An isoleucine on a β-strand lay at the center of the binding site on the target, an EfeO-type cupredoxin-like domain-containing protein from Microvirga. The binder was a nanobody. All structures and outcomes here were computed, and none was confirmed by experiment.

Target sequence: MARGADVVRSLPGPVLIGVVLFTGMSVRPVRAQEAGESKRFEIILANGRVADGMRSVRALRGDRVELLWSSDRLVTIHLHGYDIEAVVEPGSQGRMTFTAHATGRFPVELHGGTGRHRTLIHVEVHPR

Starting nanobody: EVQLVESGGGLVQAGGSLRLSCVASGITIENNALAWYRQPPGNERDWVATILEVVTAYADSVKGRFTVSRDNAKNTLYLQMNSLEPEDTATYYCWDLTSDIWGQGTLVTVSS

Predicted starting complex, target first:
């Protein structure tokens, strides 16, 4: 019995296939860890608006998320829930990077110069 | 007197190509965010693509087939549409997001 379940389906870990002829050694499988995916979203903001098709960003719990913001004017934006603020200047991209640990639906708001706030998009983090 | 005027729509067979133009007058579009939307018959307007300077974004349904671009000297926004499918049939509108001005639309019909 090759150390049971180790056999596996599985693993690239032991390169011992070629040398299995040599010994009866016991190898413990490395516990697999579930990895999130990297997801990158480009978002264009103008005159307090985002195009309708850009109004929701969807990720799964554990994903690394990068939001890249472009704007026709200087703006400040805030992702609630993860509490990330970015300043976006014309001609360059603002960046929000985070790992999506918390599930939920989180607004990203535009901060106006007069203290007004406007929701631009939602970041939706779903269970895996 | 501020206008966006779309042109270049028409009837095309599936698999074909069209290039739409949106000419602005009364405003300068150089530093503005510009978008294409489309309204399929009997449906709501759908976002297609947006451009700000050299940065572009596309709806998933058109990625790899459509290209948005602009010519600032001609004050014109373009949409190159390749590999057209019957589901691309719609009236196409340009929108200047910065100034909040819409065009009147140009009809694209893709026959199978």
């Amino acid at each position: 019995m090759a150390r049971g379940a180790d056999v596996v389906r599985s693993l690239p870990g032991p390169v011992l296939i070629g040398v299995v002829l040599f010994t009866g050694m016991s190898v413990r499988p490395v516990r697999a860890q579930e990895a999130g995916e990297s997801k990158r979203f480009e978002i264009i903001l103008a005159n307090g608006r985002v195009a309708d098709g850009m109004r929701s960003v969807r990720a799964l719990r554990g994903d690394r998320v990068e939001l890249l913001w472009s704007s026709d004017r200087l703006v400040t934006i805030h992702l609630h829930g993860y509490d990330i603020e970015a300043v976006v200047e014309p001609g360059s991209q603002g960046r929000m990077t985070f790992t999506a640990h918390a599930t939920g639906r989180f607004p990203v708001e535009l901060h106006g110069g007069t203290g007004r706030h406007r929701t631009l998009i939602h970041v939706e983090v779903h269970p895996r | 007197e501020v206008q966006l005027v779309e042109s270049g729509g028409g009837l095309v067979q599936a698999g074909g190509s069209l290039r739409l133009s949106c000419v602005a007058s009364g405003i300068t579009i150089e530093n503005n965010a510009l978008a294409w939307y489309r309204q399929p018959p009997g449906n709501e307007r759908d976002w297609v693509a947006t451009i700000l300077e050299v940065v572009t974004a596309y709806a998933d349904s058109v990625k790899g087939r459509f290209t948005v671009s602009r010519d600032n000297a001609k004050n014109t926004l373009y949409l190159q549409m390749n590999s057209l499918e019957p589901e691309d049939t719609a009236t196409y509108y340009c929108w200047d997001l910065t100034s909040d001005i819409w065009g009147q639309g140009t009809l694209v019909t893709v026959s199978s």

Numbering runs sequentially along each chain and follows no antibody scheme. The isoleucine, Ile44, was covered by the nanobody's CDR2 residues Thr50, Leu52 and Val55. In CDR3, Trp95 and Asp100 met target Arg49, while Thr98 hydrogen-bonded to target Asn47 and Asp72. Framework Tyr37 and Trp47 rested on a short target helix, Asp52 to Met54. Each variant was built from and compared with the working design, the best one up to that point.

The pair p.Ala33Phe and p.Thr98Glu was strongly disfavored by the calculation. Ala33 in CDR1 had grazed target Ile44 and Ala46. The variant could not be placed reliably, but phenylalanine may have crowded this spot, and glutamate may have been repelled by target Asp72, Thr98's former partner.

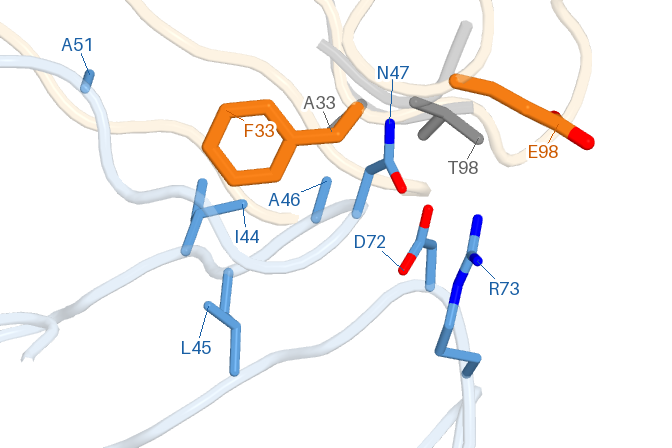
p.Ala33Phe and p.Thr98Glu overlaid on the earlier pose near target Ile44 and Asp72, with old side chains gray, new ones orange and target residues blue. Each close-up shows one of several predicted models, with close polar atoms joined by dashes; the discussion ignores those that don't recur across predictions.

With p.Leu52Pro and p.Ala57Leu in CDR2, the modelled interface deteriorated sharply. Leu52 had nestled against target Ile44, Ser70, Ser71 and Asp72. No dependable pose emerged; proline plausibly sacrificed that packing and constrained the backbone.

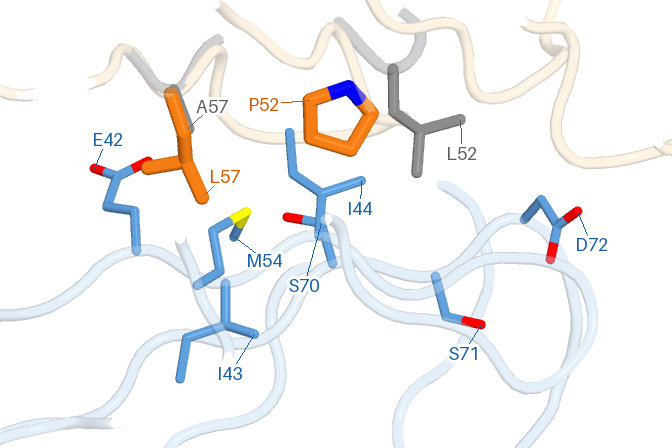
p.Leu52Pro and p.Ala57Leu on the earlier pose, near target Glu42, Ile44 and Ser70.

The variant carrying p.Leu52Thr and p.Glu53Leu underperformed in silico, and its placement was uncertain. Glu53 had only brushed target Gly91, so shortening Leu52 to a more polar residue seemed the likelier cause.

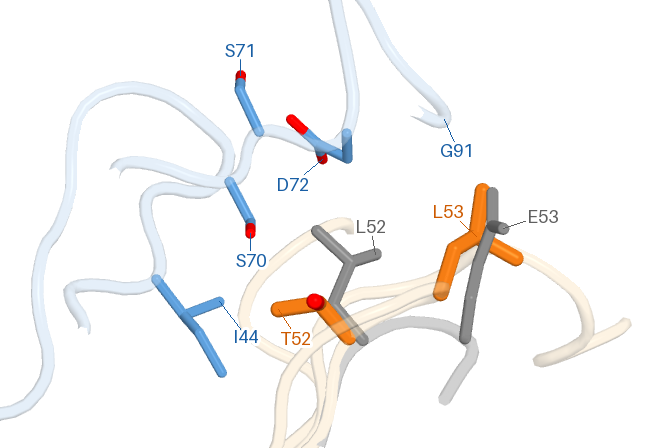
p.Leu52Thr and p.Glu53Leu on the earlier pose, near target Ile44 and Gly91.

Combining p.Leu52Gly with p.Asp100Asn was predicted to weaken binding. Glycine removed the leucine side chain, and neutral asparagine could not keep Asp100's salt bridge to target Arg49. Either loss could have mattered, and the new contacts were unresolved.

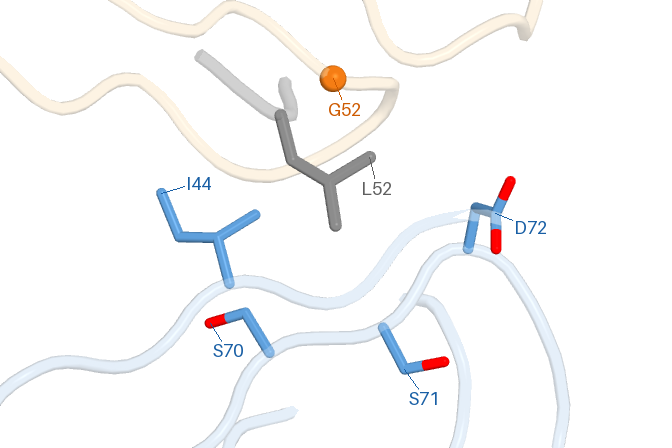
p.Leu52Gly beside target Ile44, Ser70, Ser71 and Asp72.

With p.Leu97Met and p.Asp100Asn in CDR3, the modelled interface improved greatly. Leu97 had merely skimmed the target loop from Ala46 to Ala51. Met97 packed against Ala46 and Val50 there and formed a backbone hydrogen bond to Arg49, perhaps because its flexible, unbranched chain fitted more closely. Asn100 still leaned on target Arg49, so the salt bridge was dispensable here, which cast suspicion on the glycine in the preceding variant. Both mutations entered the working design.

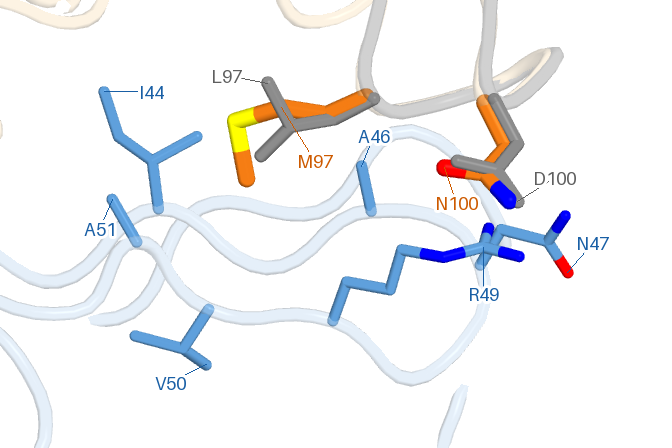
p.Leu97Met and p.Asp100Asn beside target Ala46, Arg49 and Val50.

Together, p.Ala57Leu and p.Thr98Ser were predicted to impair binding severely. Ala57 had lightly touched target Glu42, Ile44 and Met54, while Thr98 had both packed against and hydrogen-bonded to target Asp72. Serine retains a hydroxyl, and without a credible pose the contacts did not explain so large a loss.

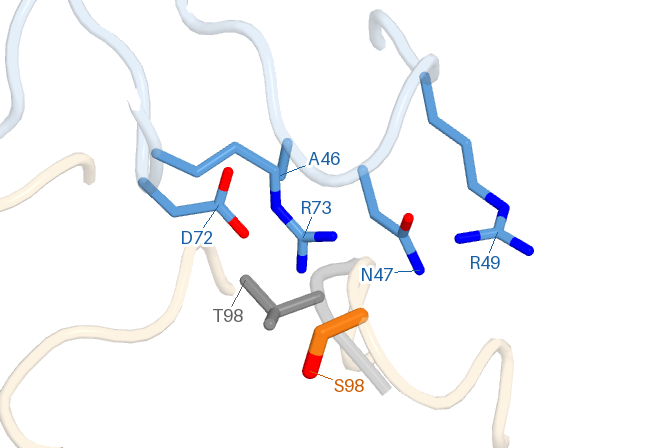
p.Thr98Ser on the earlier pose, near target Asn47 and Asp72.

The calculation heavily disfavored p.Ala33Lys with p.Ile51Gln. Both original residues had sat at the fringe of target Ile44. The complex was poorly defined, but long polar side chains may have been unsuited to this hydrophobic neighborhood.

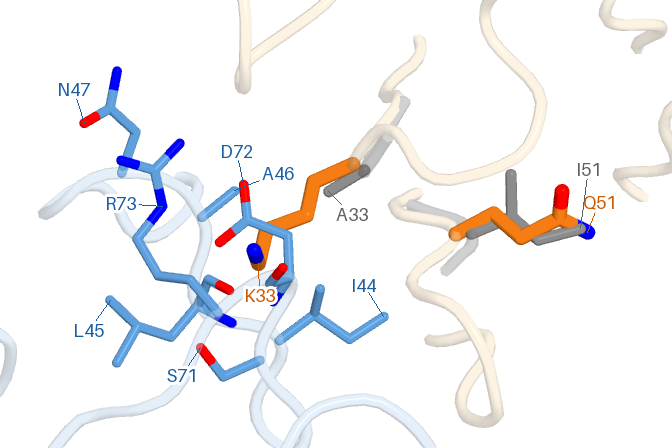
p.Ala33Lys and p.Ile51Gln on the earlier pose, near target Ile44 and Ala46.

Pairing p.Asn31Phe with p.Asn100Val gave a variant that underperformed badly in silico. Phe31 lost Asn31's faint contact with target Asp72, and position 100 left target Arg49 for Gly91, Ser92 and Gln93. The nanobody had adopted a different pose, so these new contacts did not extend the existing interface.

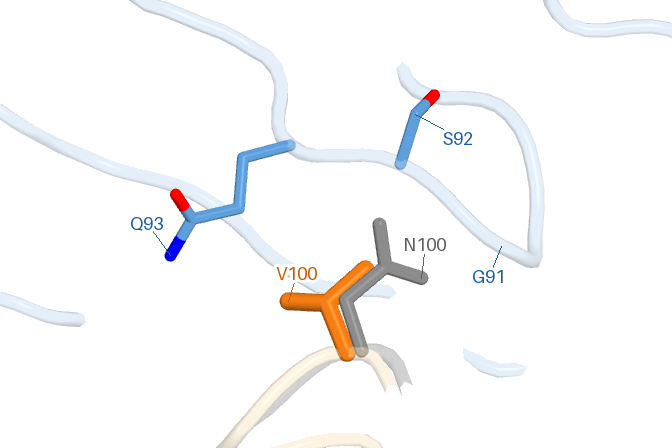
p.Asn100Val near target Gly91, Ser92 and Gln93, with the old binder overlaid on the new pose.

The mutations p.Glu53Asn and p.Ala57Leu were predicted to strengthen binding. Leu57 lay along target Glu42, Ile43 and Ile44, a stretch that alanine had scarcely reached, while Asn53 gained a glancing contact with target Gly91. The added packing probably outweighed the loss of Met97's backbone hydrogen bond. Both were kept, although Leu57 had appeared in two losing variants: a pair's outcome need not apply to each member.

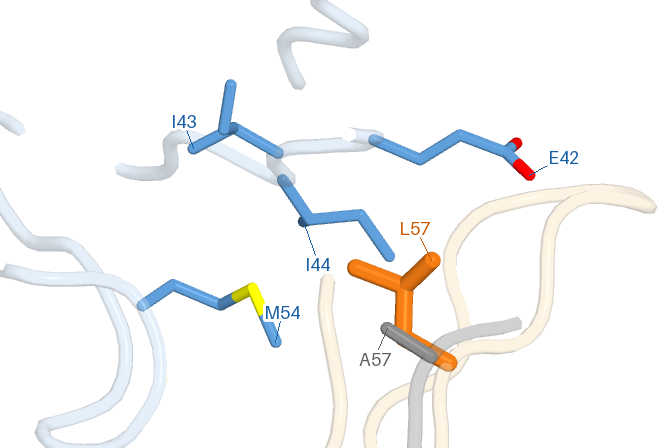
p.Ala57Leu beside target Glu42, Ile43, Ile44 and Met54.

After p.Val55Met and p.Met97Glu, the modelled interface deteriorated markedly, leaving no trustworthy pose. Val55 had contacted target Ile44, and Met97 target Ala46 and Val50. A carboxylate would be costly to bury against the latter nonpolar pair, although the longer residue at 55 may also have contributed.

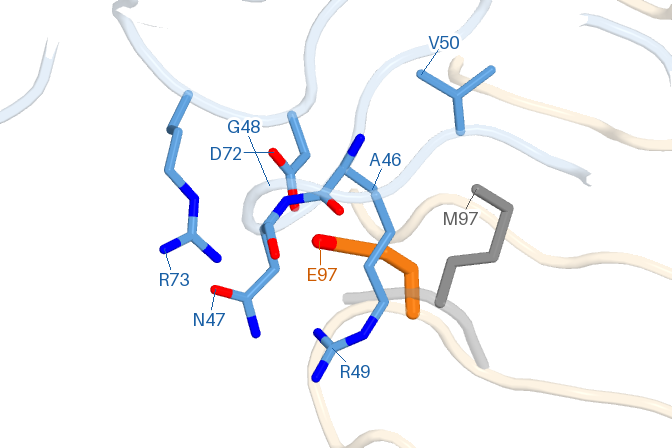
p.Met97Glu on the earlier pose, near target Ala46 and Val50.

Introducing p.Asn53Thr and p.Leu57Met was predicted to weaken binding greatly. Leu57 had engaged the target more closely than Asn53, making disturbed packing near target Ile44 a possible cause, but the variant's contacts could not be established.

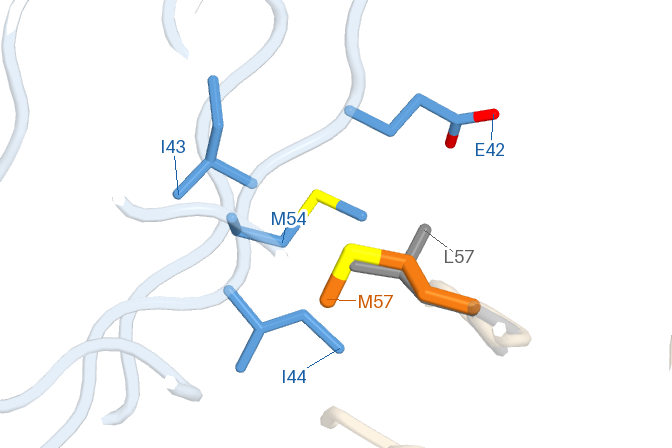
p.Leu57Met on the earlier pose, near target Glu42 and Ile44.

The combination of p.Leu57Ala and p.Met97Phe was disfavored by the calculation. Phe97 met target Ala46 and Ala51 and made a backbone hydrogen bond to Asn47, while position 57 shifted to target Asp52. Binder Trp47 and Thr50 gained contacts, but Trp95 lost its packing with target Arg49, and Thr98 its bond to target Asn47. The rearrangement apparently cost more than it returned.

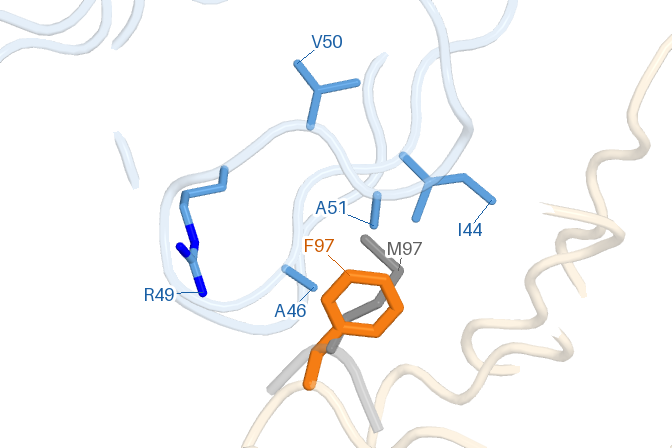
p.Met97Phe beside target Ala46, Val50 and Ala51.

A variant with p.Thr50Asn and p.Met97Ile underperformed by a wide margin in silico and had no well-defined placement. Asparagine may have covered target Ile44 less well than threonine, and β-branched isoleucine may have fitted poorly against target Ala46 and Val50.

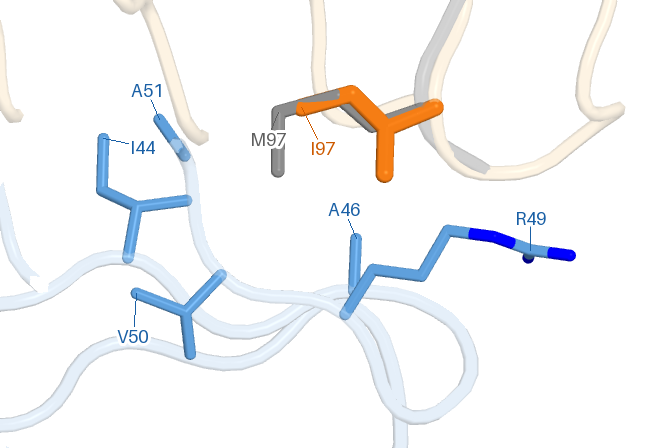
p.Met97Ile on the earlier pose, near target Ala46 and Val50.

The calculation favored p.Asn31Thr with p.Asn32Thr in CDR1. Neither threonine made a persistent target contact, and Asn31's light touch on target Asp72 disappeared. However, binder Met97 and Thr98 both gained backbone hydrogen bonds to target Arg49, suggesting an indirect effect on how CDR3 sat. Both threonines joined the working design.

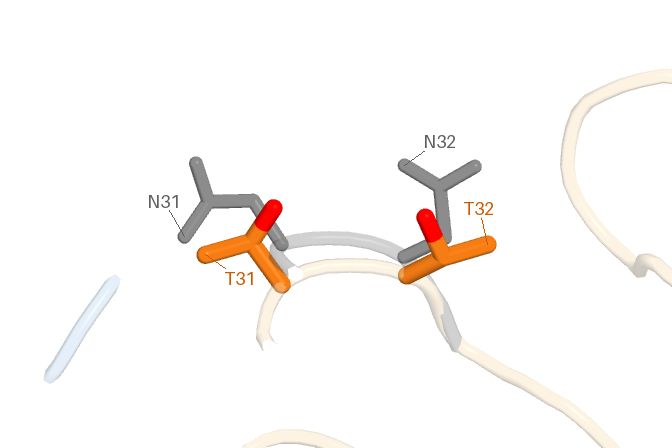
p.Asn31Thr and p.Asn32Thr, with no target residue close enough to draw.

Applying p.Val55Tyr and p.Leu57Ala was predicted to impair binding. Tyr55 reached target Ser70, Ser92 and Gln93 in place of Ile44, and Ala57 kept only a trace of leucine's contact with target Glu42 and Ile44. The new contacts seemingly did not compensate for uncovering the isoleucine.

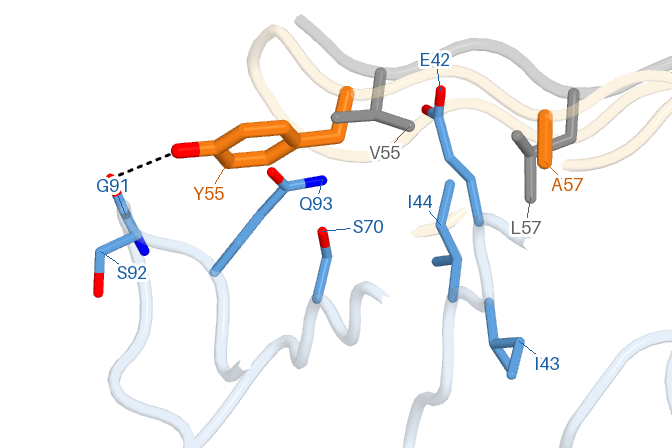
p.Val55Tyr and p.Leu57Ala beside target Glu42, Ile44, Ser70 and Gln93.

The variant bearing p.Leu57Val and p.Thr98Ser outperformed the working design in silico. Val57 gave up target Ile43 but retained Glu42, Ile44 and Met54. Ser98 preserved threonine's hydrogen bonds and added one to target Arg73, while binder Tyr37 gained packing and a hydrogen bond with target Asp52. Both mutations were carried forward. Ser98 had earlier fared poorly alongside Leu57, so its value probably depended on the surrounding sequence.

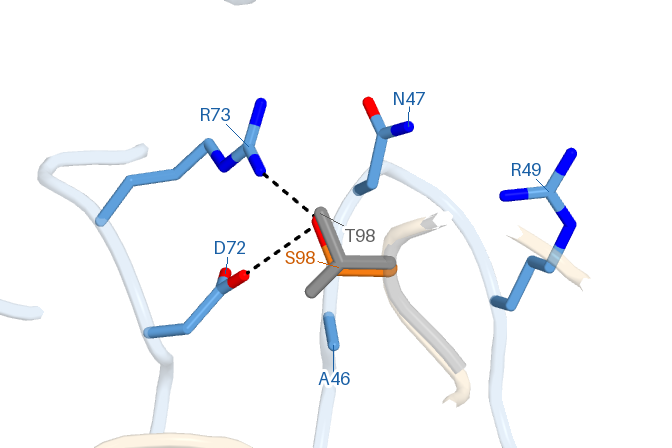
p.Thr98Ser beside target Asn47, Arg49, Asp72 and Arg73.

With p.Leu52Val and p.Val57Ala, the modelled interface deteriorated steeply. No reliable pose remained, but both mutations shortened side chains that had rested on target Ile44, presumably loosening the fit of CDR2.

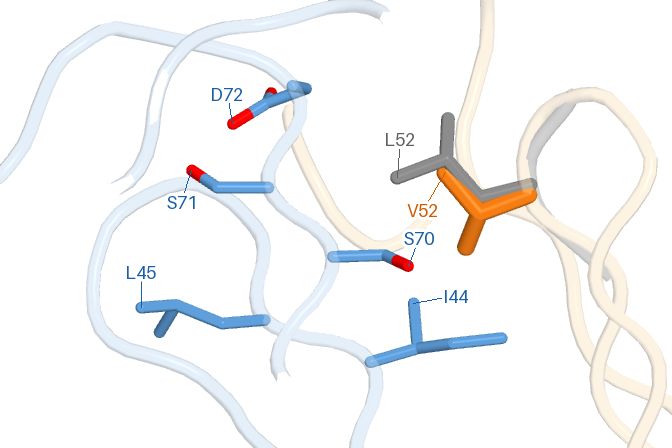
p.Leu52Val on the earlier pose, near target Ile44, Ser70 and Asp72.

The best design overall carried p.Asn31Thr, p.Asn32Thr, p.Glu53Asn, p.Ala57Val, p.Leu97Met, p.Thr98Ser and p.Asp100Asn. It far outperformed the starting nanobody in silico, and its interface was predicted with confidence.

Final nanobody: EVQLVESGGGLVQAGGSLRLSCVASGITIETTALAWYRQPPGNERDWVATILNVVTVYADSVKGRFTVSRDNAKNTLYLQMNSLEPEDTATYYCWDMSSNIWGQGTLVTVSS

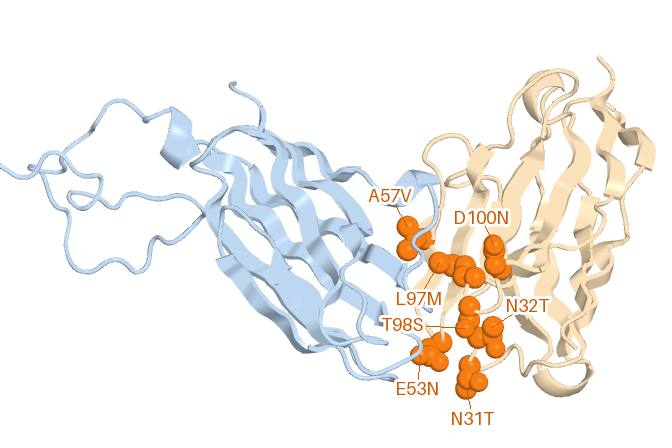
The final complex, with the target pale blue, the binder pale orange and side chains that differ from the start as orange spheres.

The predictions favored a binder that surrounded target Ile44 with compact, mostly nonpolar side chains: Thr50, Leu52, Val55, and valine or leucine at 57. In CDR3 they favored flexible Met97 against target Ala46 and Val50, a small hydroxyl-bearing residue at 98 to hydrogen-bond with target Asp72, and backbone hydrogen bonds to target Asn47 and Arg49. Binder Trp95 and Asn100 could pack against that arginine without a salt bridge, while aromatic Tyr37 and Trp47 held the target helix. Threonines at binder positions 31 and 32 appeared to help indirectly.

The calculation disfavored variants that replaced binder Leu52, enlarged position 33 or 55, returned 57 to alanine, or exchanged Met97 for a charged, aromatic or β-branched residue. Because the mutations always came in pairs, these preferences at single positions remained inferences.